# A minibinder at the surface of CheD

A loop lysine marks this site on the target, the probable chemoreceptor glutamine deamidase CheD from bacteria. It meets both an aspartate and the backbone of the binder's second helix, beside a patch of leucines and prolines. The 69-residue binder also pairs a short strand with one of CheD's.

Target sequence: MIVSVPGTEPLEELFLNPGELVFSKKPVILKTVLGSCVAVCLYDTVHRWGAMCHYLLPIAPSELHRSTKYGDIAIKVLFNRFLVRHESKRENLVATIIGGAFIVFDEREIFFIGDRNIEVAQNLIKKEGIRILAMHTGGEFGRRVLFNTATNKILVTSLEHITLEDLYNPNM

Starting binder: SAEEEHRKRARKIVEPAKKELKREIRELRESGKLTEKAMIEAMGKYVDVIRSAYGLNAKKPFGVIDVDN

All structures and outcomes here are computed, and none has been confirmed by experiment. Each mutant is built on the best design so far, and residues belong to the binder unless assigned to CheD.

## The first helix and CheD's tail

With leucine in place of Glu3 and valine in place of Leu56, predicted binding comes out stronger than for the starting design. Leu3 gains contact with CheD's Pro170 and Met172, while Val56 gives up packing against CheD's Asn17 and Tyr168. The new nonpolar contact may outweigh that loss, although neither edit is tested alone. Both are kept.

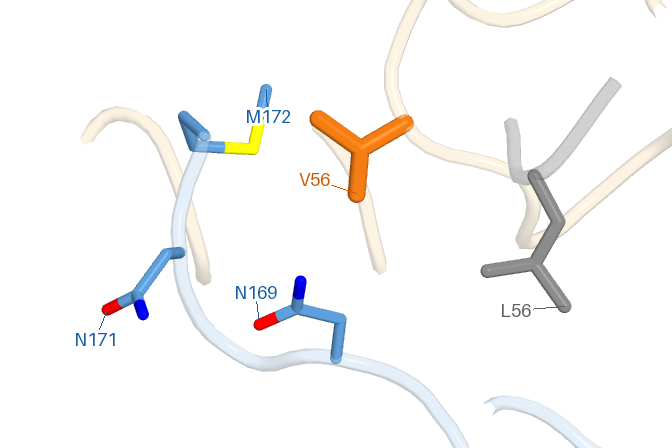
Valine (orange) in place of Leu56 (gray, old binder laid onto the new pose), with CheD's Asn169, Asn171 and Met172 (blue). Each close-up shows one of several predicted models, with close polar atoms joined by dashes; some don't hold up in repeat predictions, and the text doesn't count them.

The mutant with tyrosine in place of Arg11 has lower predicted affinity and is set aside. Arginine forms a salt bridge with CheD's Glu165, whereas the neutral ring finds no lasting partner, suggesting that the charge pair matters.

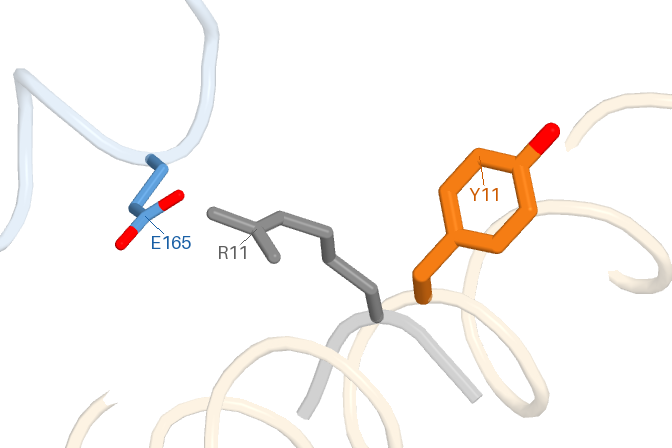
Tyrosine in place of Arg11, with CheD's Glu165.

Introduced together, leucine in place of His6, tyrosine in place of Arg7 and phenylalanine in place of Arg51 are neutral for modelled binding. Leu6 loses CheD's Met172, Tyr7 still rests against CheD's Glu165, and Phe51 gains packing with CheD's Pro18, Leu56 and Lys69. Gains and losses may cancel, and the edits are not kept.

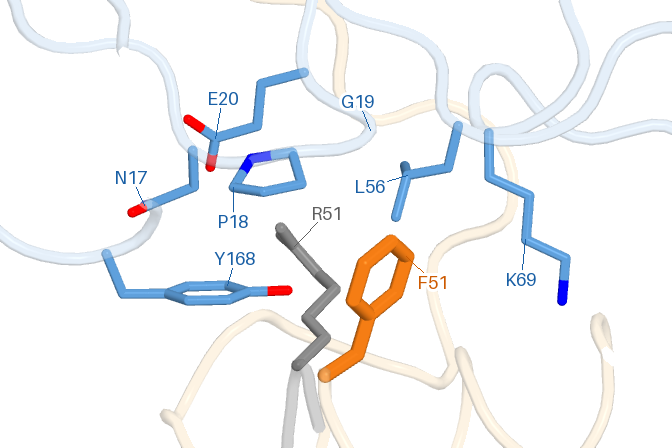
Phenylalanine in place of Arg51, with CheD's Pro18, Leu56, Lys69 and Tyr168.

## From the second helix to the strand

Leucine in place of Tyr46 and asparagine in place of Asp68 leave a weaker predicted binder and are dropped. Leu46 loses the ring's contact with CheD's Phe105, while position 68 only grazes the target either way. Lost aromatic packing is one possible cause.

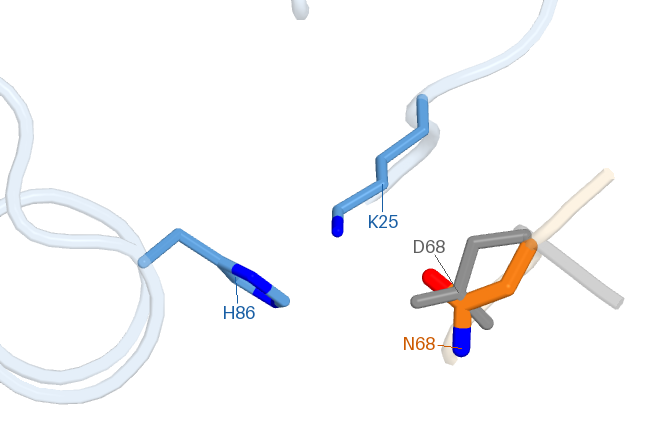
Asparagine in place of Asp68, with CheD's Lys25 and His86.

With isoleucine in place of Tyr54, arginine in place of Asn57 and serine in place of Val67, computed binding comes out far weaker. Val67 hydrogen-bonds to the backbone of CheD's Phe23 and Lys25 and lies against its Ser24 and Lys26. Serine, which favors strands less, retains almost none of this. Ile54 also loses CheD's Leu164, and Arg57 finds no partner, so a frayed strand may be only part of the explanation. None is kept.

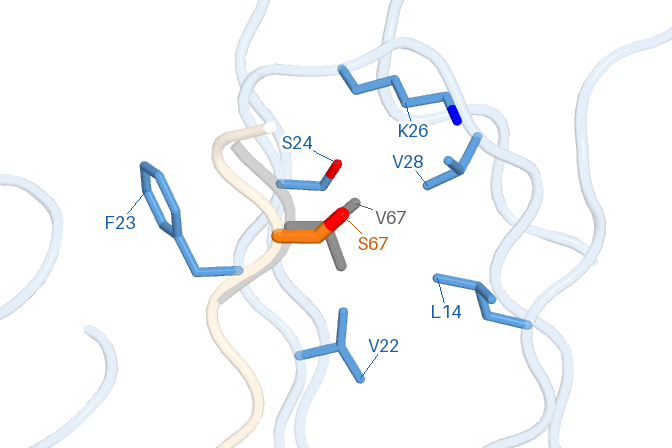
Serine in place of Val67, with CheD's Phe23, Ser24 and Lys26.

The mutant with methionine in place of Ala2, proline in place of Arg51 and tryptophan in place of Val67 has far lower predicted affinity and is discarded. Met2 makes no stable contact. Trp67 reaches CheD's Leu14 but loses the backbone bond to its Lys25. Pro51 touches CheD's Tyr168, yet proline lacks the amide hydrogen a helix relies on, so either helix or strand could be strained.

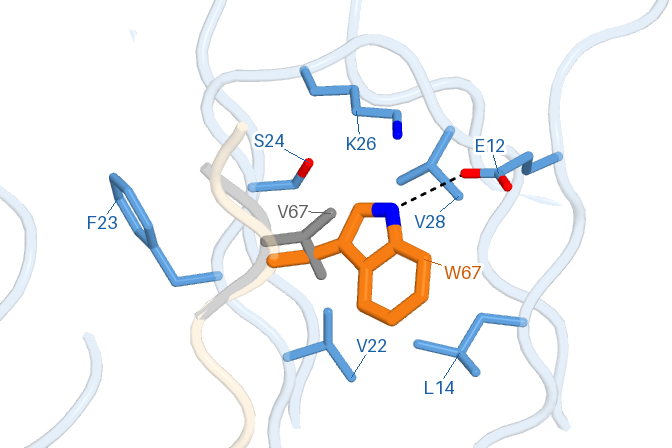
Tryptophan in place of Val67, with CheD's Leu14, Phe23 and Ser24.

## The central patch and its margins

Introduced together, tyrosine in place of Met39, isoleucine in place of Val47 and tyrosine in place of Lys60 improve predicted binding and are carried forward. Tyr39 trades CheD's Ile110 for its Phe111 and Ile113. Ile47, a carbon larger than valine, spans CheD's Leu56 and Leu57, while position 60 stays clear of the target. Fuller hydrophobic coverage plausibly helps, but no single edit can be credited.

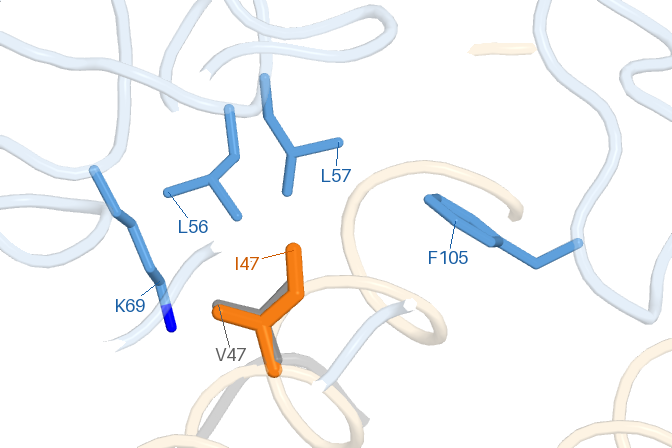
Isoleucine in place of Val47, with CheD's Leu56 and Leu57.

Lysine in place of Arg7, tyrosine in place of Ile40 and tryptophan in place of Asp66 leave a weaker modelled binder and are rejected. Lys7 loses the salt bridge to CheD's Glu165, and Trp66 the one to CheD's Arg81. Tyr40 reaches CheD's Ile113 but abandons its Leu57, Pro61 and Tyr70. Any of these losses could contribute.

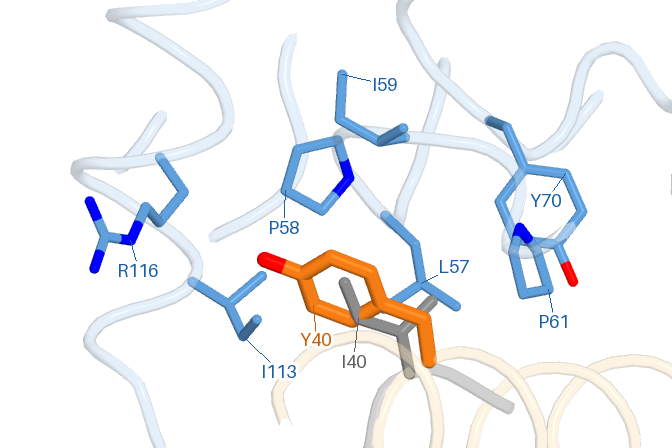
Tyrosine in place of Ile40, with CheD's Leu57, Pro58, Pro61, Tyr70 and Ile113.

With glutamate in place of both Lys22 and Ile65, predicted binding comes out about equal to the best design so far, which stands. Position 22 has no lasting contact in either form. Glu65 stops packing against CheD's Val22 but still pairs with the backbone of its Leu21 and Phe23, which may matter more than the side chain.

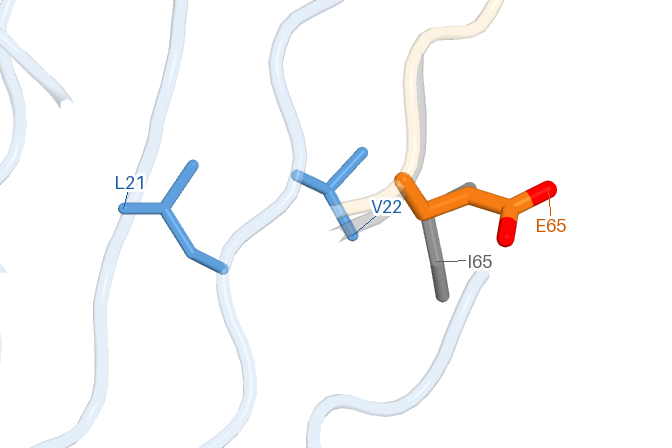
Glutamate in place of Ile65, with CheD's Leu21 and Val22.

The mutant with tyrosine in place of Met43 and methionine in place of Gly44 has lower computed affinity and is not kept. Tyr43 adds CheD's Phe105, and Met44 reaches its Leu57, Pro61 and Tyr70. However, the backbone hydrogen bond to CheD's Lys69 disappears, and Ile40 loses CheD's Pro61 and Tyr70. The added bulk seems to crowd an already occupied surface.

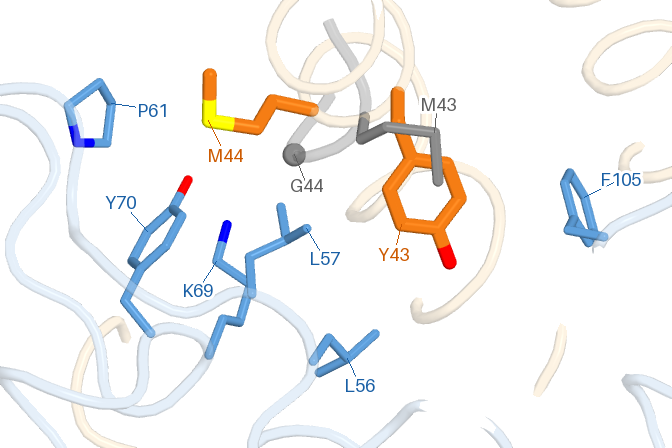
Tyrosine in place of Met43 and methionine in place of Gly44, with CheD's Leu57, Pro61, Lys69, Tyr70 and Phe105.

Introduced together, tyrosine in place of Arg29, arginine in place of Tyr46 and alanine in place of Asp68 are neutral for predicted binding and are left behind. These positions at most brush CheD, before or after. Tyr46 has by now lost its packing with CheD's Phe105, which may explain why its replacement is tolerated here.

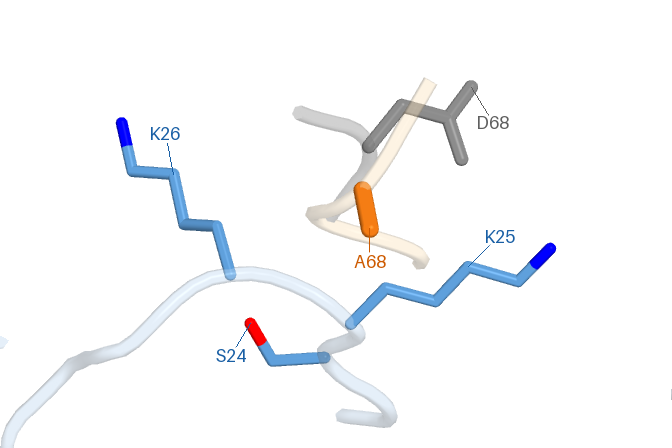
Alanine in place of Asp68, with CheD's Ser24, Lys25 and Lys26.

Glycine in place of Glu41 leaves a binder predicted to be about as good, and is not adopted. Positions 40 and 41 lose packing against CheD's Pro61, but Lys37 gains a hydrogen bond to that proline's backbone, perhaps compensating.

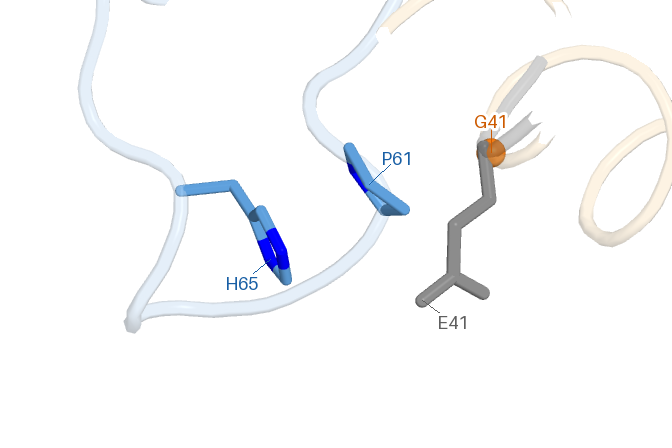
Glycine in place of Glu41, with CheD's Pro61 and His65.

With glutamine in place of Tyr39 and lysine in place of Ile40, modelled binding comes out far weaker. Gln39 loses CheD's Phe111 and Ile113, Lys40 leaves CheD's Leu57, Pro58, Pro61 and Tyr70 for its Glu107, and the binder shifts on the target. Polar side chains appear poorly suited to this oily patch, and the pair is discarded.

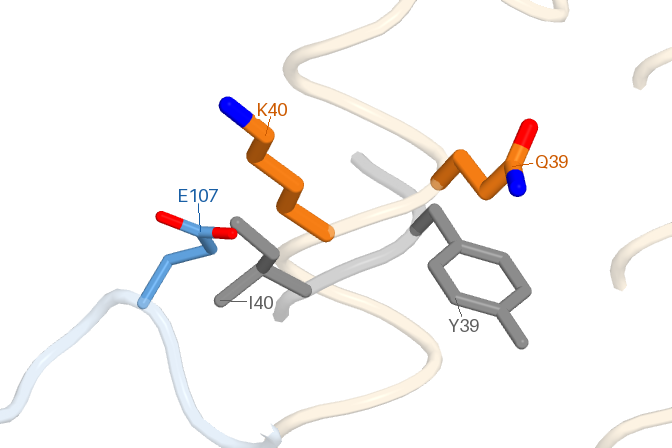
Glutamine in place of Tyr39 and lysine in place of Ile40, with CheD's Glu107 and the old binder laid onto the new pose.

## The loop and the helical faces

The mutant with asparagine in place of Gly63 has higher predicted affinity and becomes the best design so far. Asn63 preserves backbone pairing with CheD's Leu21, adds packing against its Glu20, and makes a backbone hydrogen bond to its Thr68. A small polar side chain may help seat the entrance to the strand.

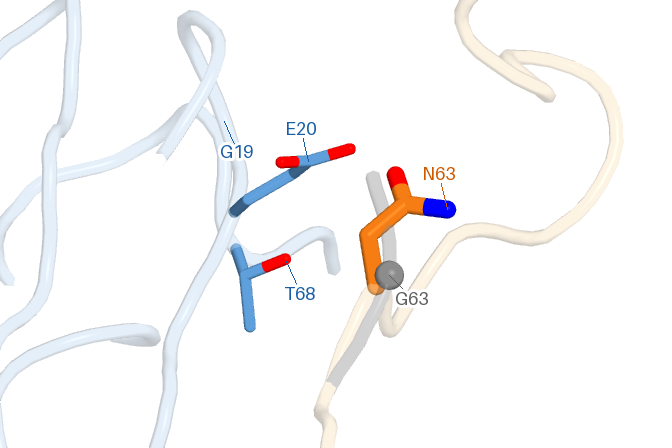
Asparagine in place of Gly63, with CheD's Gly19, Glu20 and Thr68.

Introduced into this binder, leucine in place of Ile47 is a setback for predicted binding, so isoleucine stays. Both isomers touch CheD's Leu56 and Leu57, and these contacts do not explain the difference. Altered branching may nudge the neighbors, since Asp48 stops packing against CheD's Lys69 and the binder's Pro61 loses a hydrogen bond to CheD's Ser67.

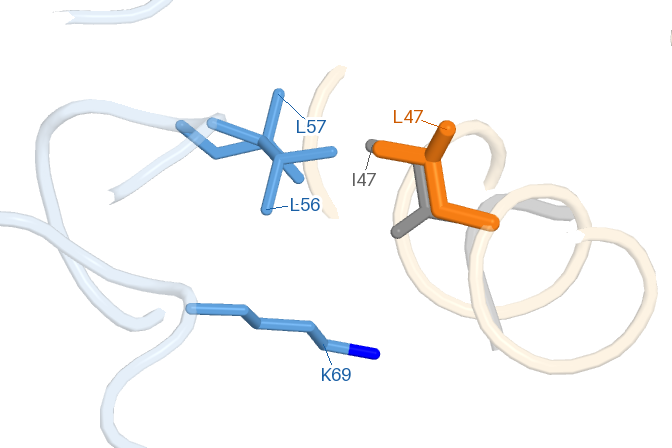
Leucine in place of Ile47, with CheD's Leu56, Leu57 and Lys69.

Valine in place of Arg51 leaves a weaker computed binder and is dropped. Valine still meets CheD's Tyr168 and removes a positive charge near CheD's Lys69, but loses the hydrogen bond to the backbone of CheD's Pro18. Because phenylalanine is tolerated here in an earlier combination, reach may count for more than charge.

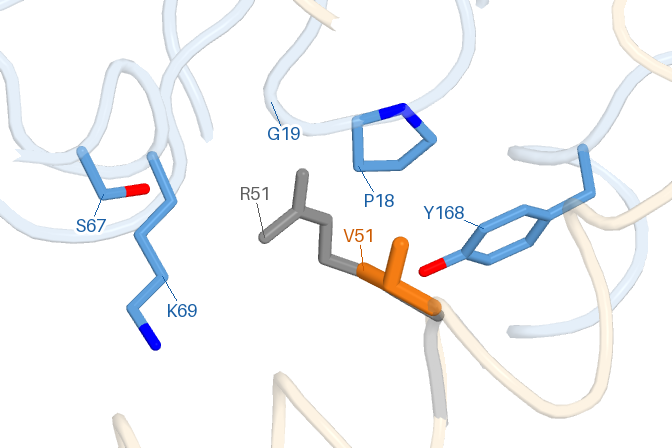
Valine in place of Arg51, with CheD's Pro18, Lys69 and Tyr168.

With isoleucine in place of His6 and lysine in place of Arg11, predicted binding comes out weaker, and neither is kept. Position 6 moves from CheD's Met172 to its Pro170. Lys11, though positive, does not hold the salt bridge to CheD's Glu165. Together with the tyrosine mutant, this suggests that arginine's longer, forked side chain matters, although Ile6 may share the cost.

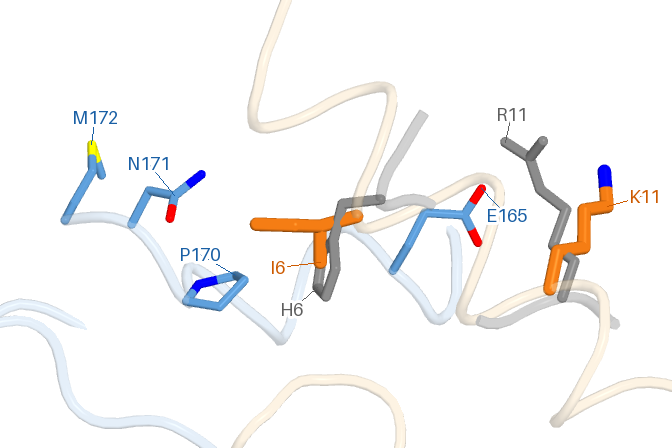
Isoleucine in place of His6 and lysine in place of Arg11, with CheD's Glu165, Pro170 and Met172.

## The whole interface

The best design overall carries Leu3, Tyr39, Ile47, Val56, Tyr60 and Asn63. It is predicted to bind far better than the start, with a confidently modelled interface.

Final binder: SALEEHRKRARKIVEPAKKELKREIRELRESGKLTEKAYIEAMGKYIDVIRSAYGVNAKYPFNVIDVDN

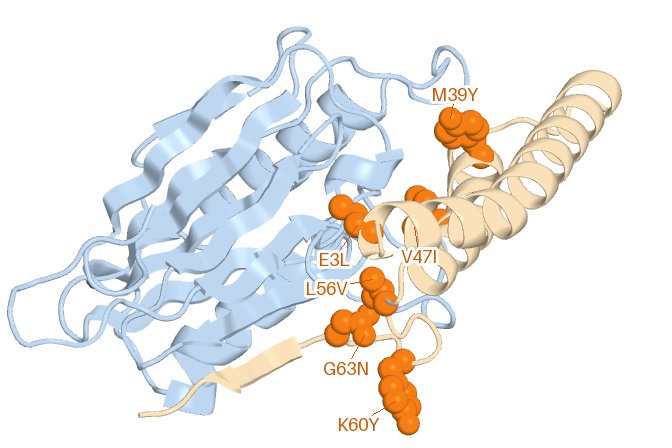
The final complex, with CheD pale blue, the binder pale orange and side chains that differ from the start as orange spheres.

The predictions favor a closely fitted hydrophobic face on the second helix: Tyr39 against CheD's Phe111 and Ile113, Ile40 among its Leu57, Pro58, Pro61 and Tyr70, and isoleucine over leucine at 47. Gly44 and Asp48 engage CheD's Lys69, with a long side chain at 51 nearby. On one flank they favor nonpolar Leu3 on CheD's tail and Arg11 at its Glu165. On the other they favor Asn63 leading into a paired strand, with Asp66 facing CheD's Arg81 and Arg85 and compact Val67 holding the end.

Mutants are predicted to fare worse when they put polar residues at 39 and 40, add bulk at 43 and 44, place valine or proline at 51, replace Arg11, or disturb the strand pairing at 67. Several of these cautions rest on combined edits, so they apply most firmly to the combinations tried.